# Designing a minibinder against M1-460 from Bacillales

Target, M1-460: MTESTKRVRISQWDALMLESLRSLGWSHEELIHRAQQNELPTDGQFDYTELATGLASKEPEVFVNAVTDGYQIKYNTIRGIRSWIAVALGREPELSLEEGSEAVTSELTQAEYDRLQQVLSLGWVIQEVRPATGDTAGMYRIVPAVQTN

Starting binder: QSAAERVWDEYLGNFEGFDLFYDLLDMNREYDDVLDEFYDAIEKGATNEELKKIFVKNADKMGDLIKMFLEVLRKLQ

Here is the predicted structure of the unmutated complex.
Amino acid sequence: MTESTKRVRISQWDALMLESLRSLGWSHEELIHRAQQNELPTDGQFDYTELATGLASKEPEVFVNAVTDGYQIKYNTIRGIRSWIAVALGREPELSLEEGSEAVTSELTQAEYDRLQQVLSLGWVIQEVRPATGDTAGMYRIVPAVQTN
Amino acid sequence: QSAAERVWDEYLGNFEGFDLFYDLLDMNREYDDVLDEFYDAIEKGATNEELKKIFVKNADKMGDLIKMFLEVLRKLQ
């Protein structure tokens, strides 16, 4: 495949806002329409006007592609990975900031693992603690790549 | 040693400090050009000293952000 099949890259903050909006159950078309009209909820977890006036208006093709075809995050922080898993997947991941062994630990089904793998920025590795089987979640640790040696 | 260099050396030049600072930078649209500069450097394997130079170069326009970072960090302690 050509380079044209690559997922668009968006900021971690935009990804969190997008995933929080996806939890509302709107179609892709409704989400895109509301964002472009700056008609997103005002009582939600985020100030969605930042998405509407930022990504959705300044880079509309990137935004549409992120909603319809998916995205990769430009750069993850460890706190942002924890937040993404909580917001996008509804999990309660554990965060460790112990020096030299920093990690986010979470239960993930195979589908959730695949989704995280697609969005996760370069420089992060998902380590298997216990594999997912069928629809049953496994246990995974997300760590900086420099730690894997 | 400048004030910006001291902030880096004391608070930002480690995993937890930079992780928190990058989160705050990422949340604030007016610094998107600084965010992109950090991202480009990190993708190319920048050293701590190279990242420090980016921070120091941009510190004057990030005053409010740096104040917020220090306030958040103080609350975590």

All structures here are computed, so read every effect on binding as a prediction rather than a measurement.

## Helix 2 against target I78 and R79

The first variant is F15K, and the predicted result is a large loss of binding relative to the starting design. Binder F15, on helix 2, rests against target I78, E102, W124 and P144. With lysine there, the model finds no reliable bound arrangement. The patch is mostly nonpolar, so a charged side chain is probably a poor replacement for the ring, even with target E102 nearby.

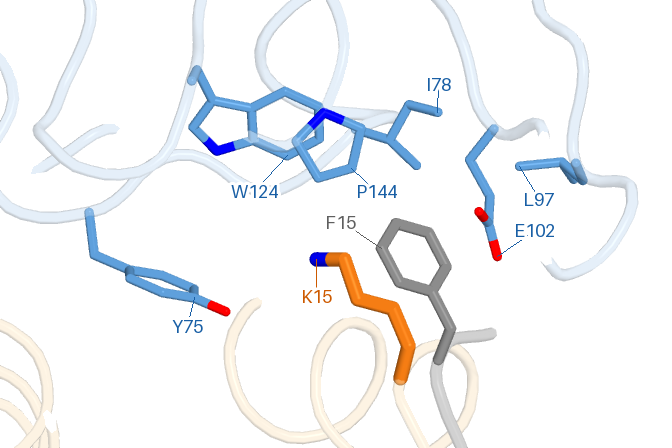
F15K beside target I78, E102, W124 and P144, with the old side chain in gray, the new one in orange and target residues in blue. Here and below, any dashes link polar atoms that lie close in one sampled model; the text goes by what most predictions agree on, which may be fewer bonds.

D19T probably leaves the binder holding the target far less tightly. Binder D19 lies against target T77 and I78, hydrogen bonds to the I78 backbone and forms a salt bridge with target R79. The variant cannot be placed with confidence. Short, branched threonine likely gives up the charge pairing without the reach to make useful contacts instead.

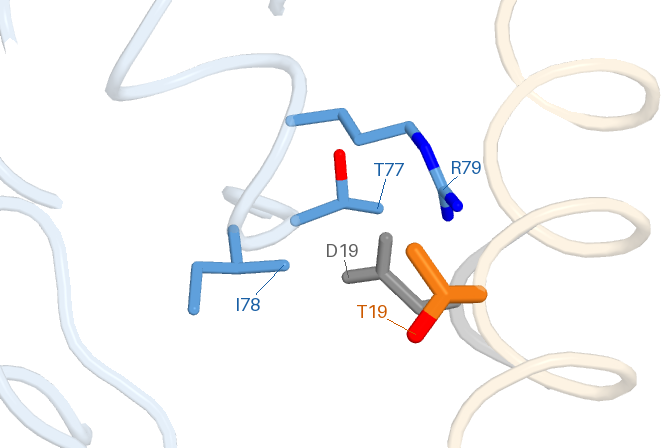
D19T with target T77, I78 and R79.

When it comes to F15Y, predicted binding stays about where it was. Tyrosine keeps the contacts with target I78 and E102 but loses those with W124 and P144. The retained ring may be enough to tolerate an added hydroxyl. With no gain, the working design keeps F15.

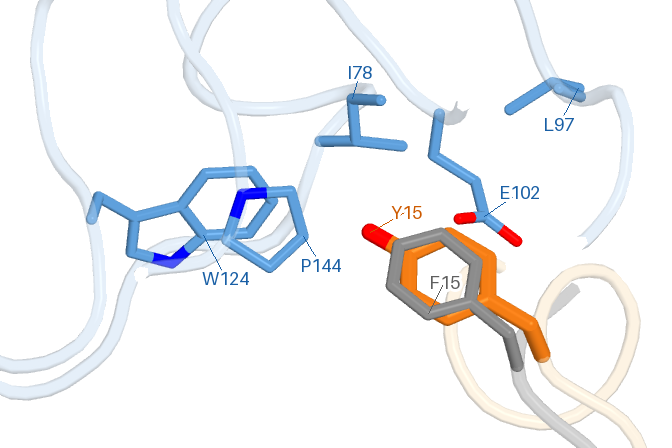
F15Y with target I78, E102, W124 and P144.

Next is D19E/M27R/R29E, with modelled binding greatly diminished and no dependable complex. The variant lengthens the acid that pairs with target R79 and puts a charge where binder M27 meets target W13. It also reverses the charge of binder loop residue R29, which had a salt bridge with target D14. Any of these could hurt, and their effects cannot be separated.

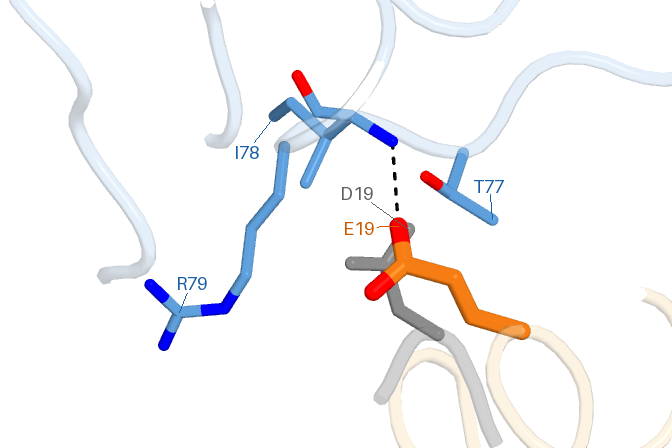
D19E with target T77, I78 and R79.

F15E is predicted to make the binder much less sticky toward the target, and no convincing binding mode remains. It replaces the ring with an acid beside target I78, W124 and the acidic E102. Since both charges fare badly here, the likely common problem is the loss of nonpolar surface.

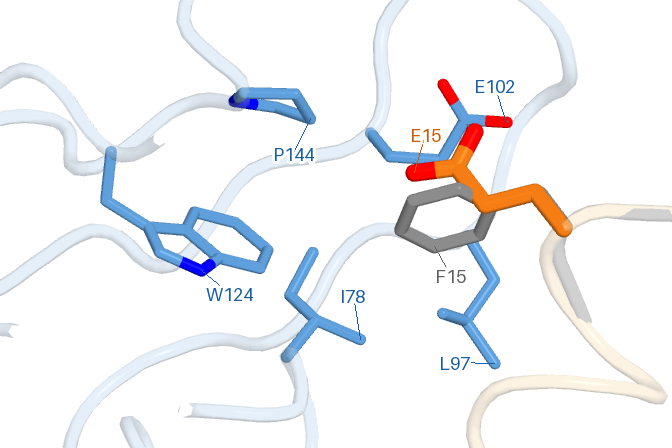
F15E, laid onto the earlier design's pose, with target I78, E102, W124 and P144.

## Helix 3 and the surface around target Y75

Carrying Y39A, the binder is expected to bind better than the working design. Binder Y39, on helix 3, hydrogen bonds to target R9 and leans on R9, K74 and Y75, whereas alanine only grazes K74 and Y75. Losing contacts does not explain a gain, though a small residue may let the helices settle more comfortably against the target. Y39A is carried forward.

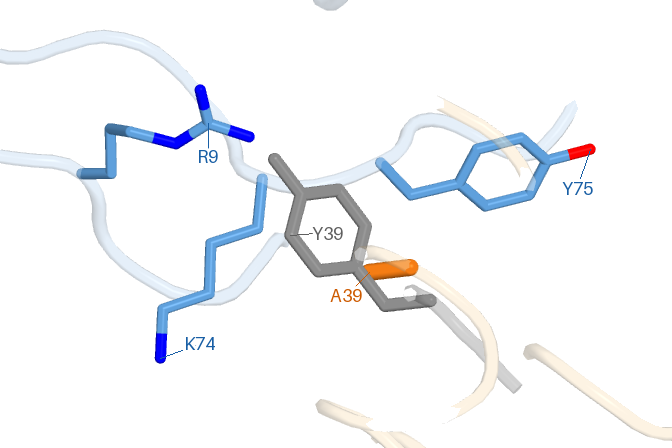
Y39A with target R9, K74 and Y75.

For F15R/F18L/E43I, the computed result is a large loss against the new working design, with no trustworthy placement. Binder F15 gives way to a charge, F18 loses the ring that lies against target Y75, and E43 loses its salt bridge with target R9 while changing the side chain next to target L122. The earlier charged residues at position 15 make F15R a suspect, but the other substitutions may contribute.

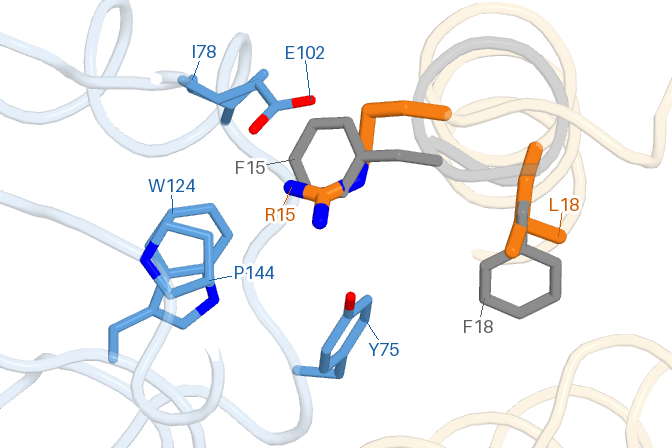
F15R and F18L with target Y75, I78, E102, W124 and P144.

## The target W13 end and the rest of the binding face

D26E probably leaves the binder binding less tightly. Binder D26, on helix 2, sits against target Q12 and W13 and hydrogen bonds to the W13 backbone. Glutamate keeps all of that and adds hydrogen bonds to the Q12 side chain and backbone, so the contacts alone do not explain the decline. Perhaps the longer, more flexible acid costs more to hold in place.

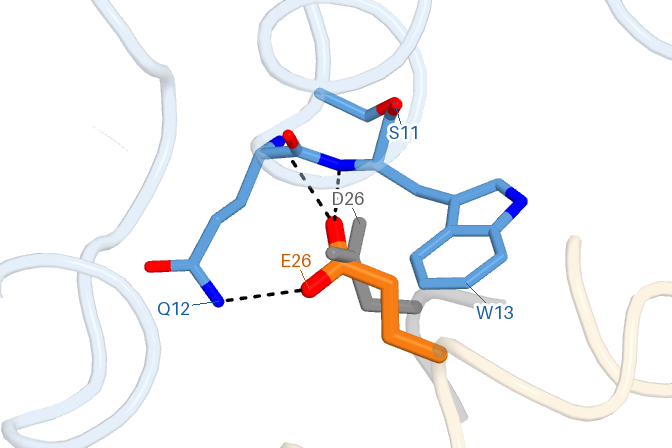
D26E with target S11, Q12 and W13.

With F18Y/D36R/E43D, predicted binding gets much worse, and the model cannot settle on a complex. The variant adds a hydroxyl to the ring touching target Y75 and shortens the acid paired with target R9. It also replaces binder D36, the salt bridge partner of target K74, with a positive residue. Repulsion there is plausible but is not tested alone.

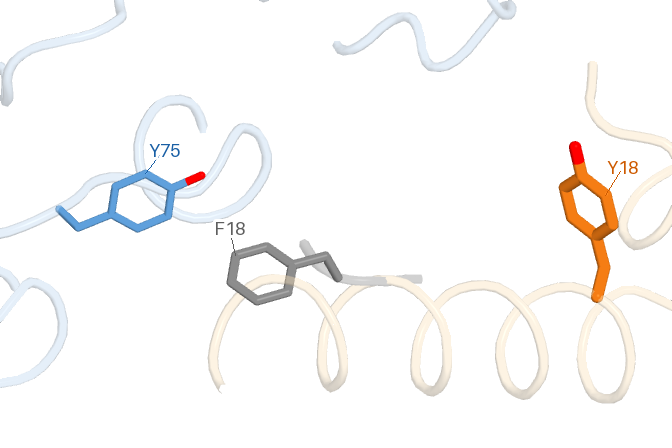
F18Y, laid onto the earlier design's pose, with target Y75.

The F15N variant shows sharply diminished binding in the prediction, with no reliable docking. Asparagine is uncharged, but it is small and polar, and probably cannot cover target I78, W124 and P144 as the ring does. This suggests that the trouble at binder position 15 goes beyond charge.

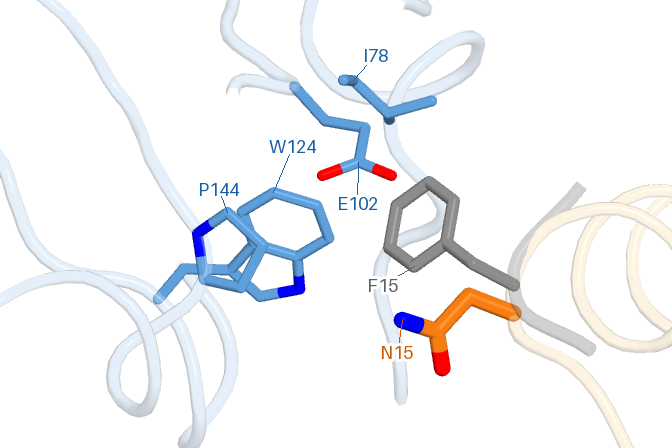
F15N with target I78, E102, W124 and P144.

M27L renders the binder less sticky toward the target in the model. Both methionine and leucine contact target W13, so the difference is not a missing partner. Flexible, unbranched methionine, with its polarizable sulfur, may simply fit the indole ring better.

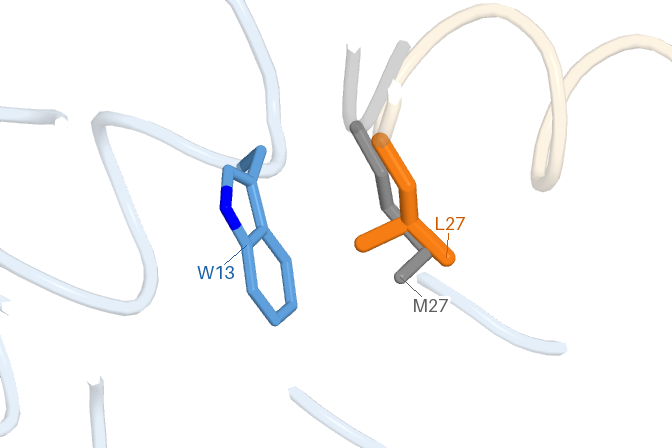
M27L with target W13.

Carrying D26I, the binder is predicted to bind far worse than the working design, and its position becomes uncertain. Isoleucine cannot accept the hydrogen bond that binder D26 takes from the target W13 backbone. Together with D26E, this suggests the site wants both a polar group and a short reach.

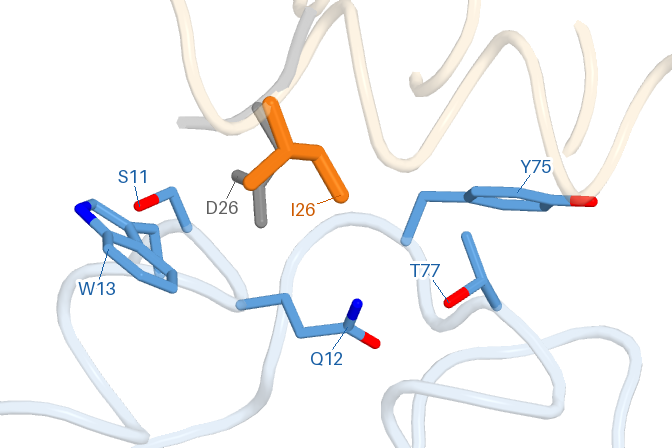
D26I with target S11, Q12, W13, Y75 and T77.

## Helix 2 along the target T77 loop and its neighbours

For L20M, the computed result is rough parity with the working design. Either side chain only brushes target R79, so binder position 20 seems peripheral, at least for this conservative swap. L20 stays.

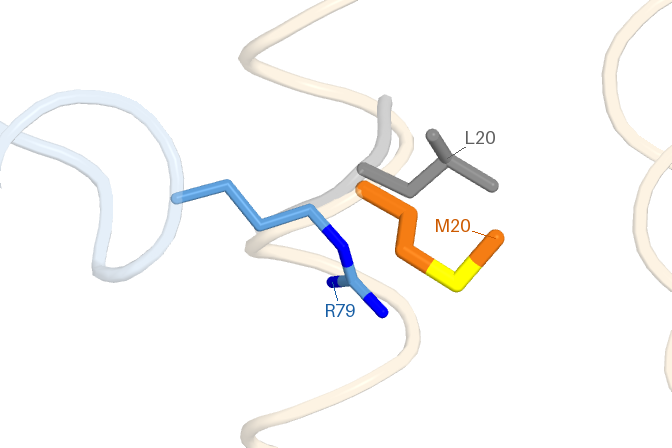
L20M with target R79.

D19Y/Y22Q/D26L likely leaves the binder holding on far more weakly, and no credible complex emerges. A bulky ring replaces the acid beside target T77, I78 and R79, binder Y22 loses the ring that rests on target Y75 and T77, and position 26 loses its hydrogen bond acceptor. The last change resembles D26I, although blame cannot be assigned within the group.

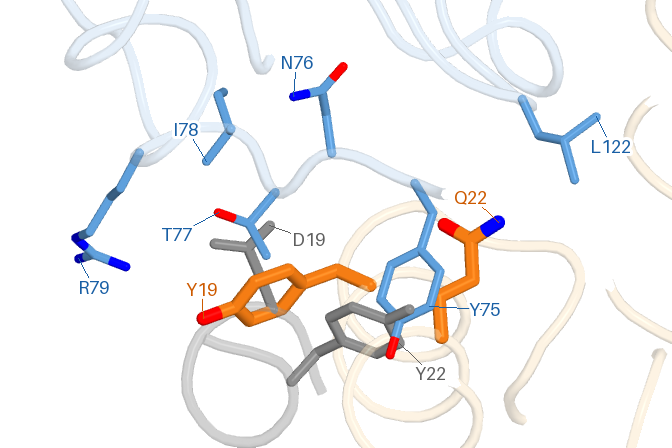
D19Y and Y22Q with target Y75, T77, I78 and R79.

As for E10K/F15L/D19M, predicted binding gets better. Binder position 10, on helix 1, has no lasting target contact before or after. L15 keeps only target P144 from the old phenylalanine contacts. M19 gives up the R79 salt bridge and the I78 backbone hydrogen bond, but lies against target T77 and I78 and now reaches W124.

My reading is that methionine takes over some of the nonpolar surface that the smaller leucine leaves open, though no substitution is isolated. An acid at position 19 is evidently not essential in this setting. All three substitutions enter the working design, where binder E16, originally paired with target R79, now sits close to the like-charged target E102.

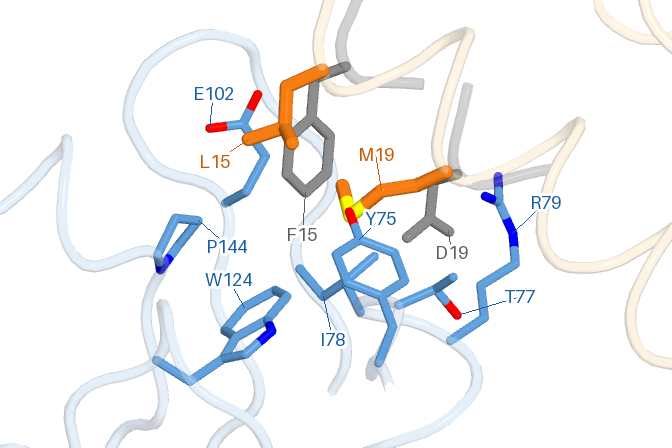
D19M and F15L with target T77, I78, R79, E102, W124 and P144.

Then comes E16F/M19L/E43D, with expected binding greatly diminished and no well-defined pose. Phenylalanine removes the charge near target E102 but adds considerable bulk. Leucine may lack methionine's reach toward target W124, and aspartate shortens the link to target R9. Which of these matters most is unresolved.

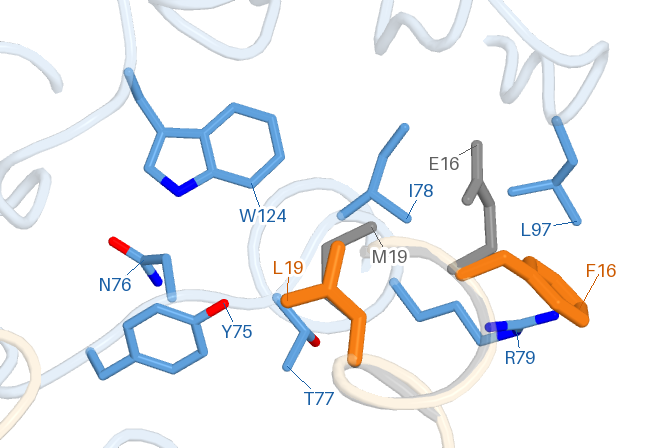
M19L and E16F, laid onto the earlier design's pose, with target T77, I78, R79, L97 and W124.

Y22A/R29N/E43D is modelled as much less sticky toward the target, again without a dependable complex. It strips away the ring lying on target Y75 and T77, removes the arginine that pairs with target D14 and touches E50, and shortens the acid facing target R9. E43D recurs in variants that fare badly, but always alongside other substitutions, so its own effect is unknown.

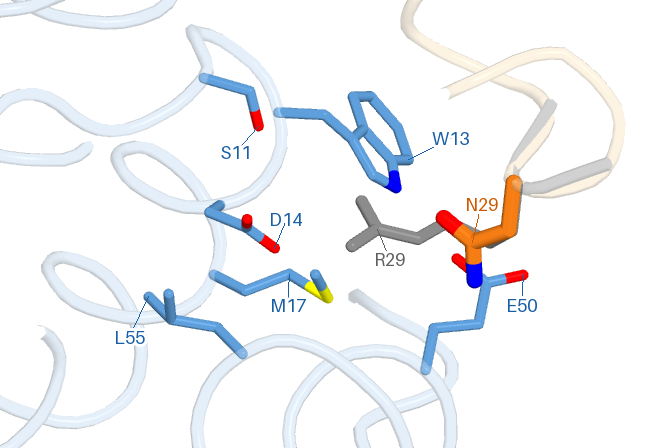
R29N, laid onto the earlier design's pose, with target W13, D14, M17 and E50.

Carrying E16N, the binder is predicted to bind better than the working design. Binder E16 held a negative charge close to target E102. Asparagine instead rests against E102, hydrogen bonds to it, and also hydrogen bonds to the backbone of target L97. The neutral amide apparently turns a repulsion into a polar match, and E16N is carried forward.

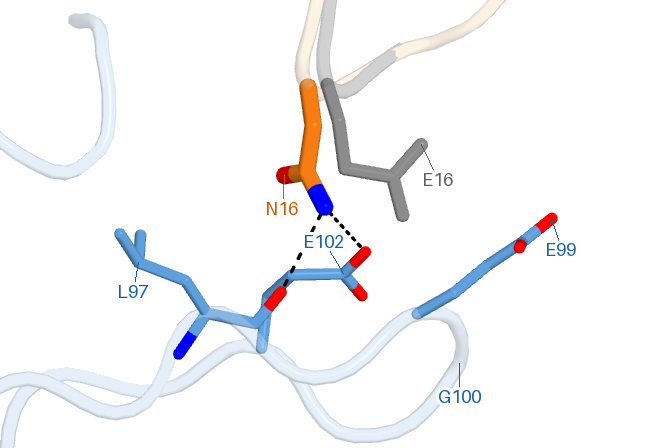
E16N with target L97, E99, G100 and E102.

## Helix 3 beside target R9 and K74

For A39Y, the predicted result is a large loss relative to the working design. Binder A39 only skims target R9, K74 and Y75, and restoring tyrosine leaves no reliable bound arrangement. The starting design did accommodate this ring, so the later substitutions may have left less room for it. Both directions of the swap favor alanine, which stays.

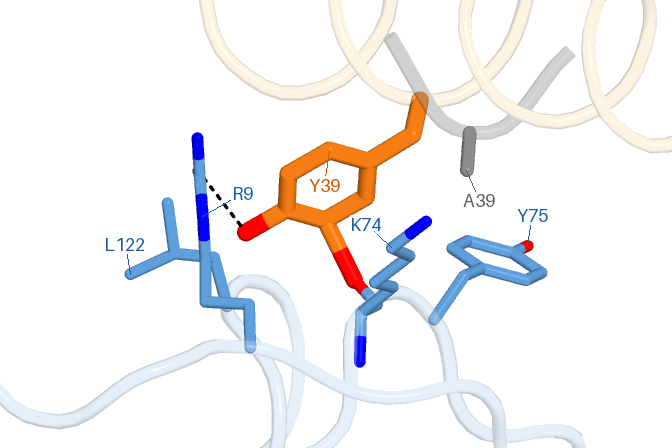
A39Y with target R9, K74, Y75 and L122.

## What the target wants from a binder

The best design overall carries E10K/F15L/E16N/D19M/Y39A. It has a confidently modelled interface and is predicted to bind far better than the starting design.

Final binder: QSAAERVWDKYLGNLNGFMLFYDLLDMNREYDDVLDEFADAIEKGATNEELKKIFVKNADKMGDLIKMFLEVLRKLQ

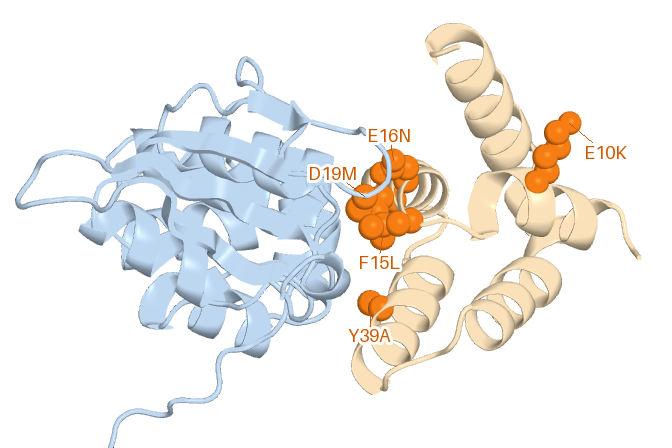
The final complex, with the target in pale blue, the binder in pale orange and the side chains that differ from the start as orange spheres.

The predictions favor nonpolar cover over target I78, W124 and P144, supplied here by binder L15 and M19 together. At position 15, phenylalanine and tyrosine perform alike in the starting background, while charged or small polar residues are the ones to avoid. Next door, position 16 does better with a neutral amide than with an acid facing target E102.

At target Q12 and W13, the predictions favor the short acid D26 over glutamate or isoleucine, and M27 over leucine. On helix 3, they favor alanine over tyrosine at position 39, even though the ring can make more contacts.

The rest of the modelled interface has binder F18, Y22 and I42 against target Y75, and binder D23 hydrogen bonding to target Q12 and T77. Salt bridges join binder R29 to target D14, binder D36 to target K74, and binder E43 to target R9. These positions are changed only in groups or not at all, so their individual importance is less certain. Keeping the nonpolar contacts and the matched charges is the choice most consistent with the predictions.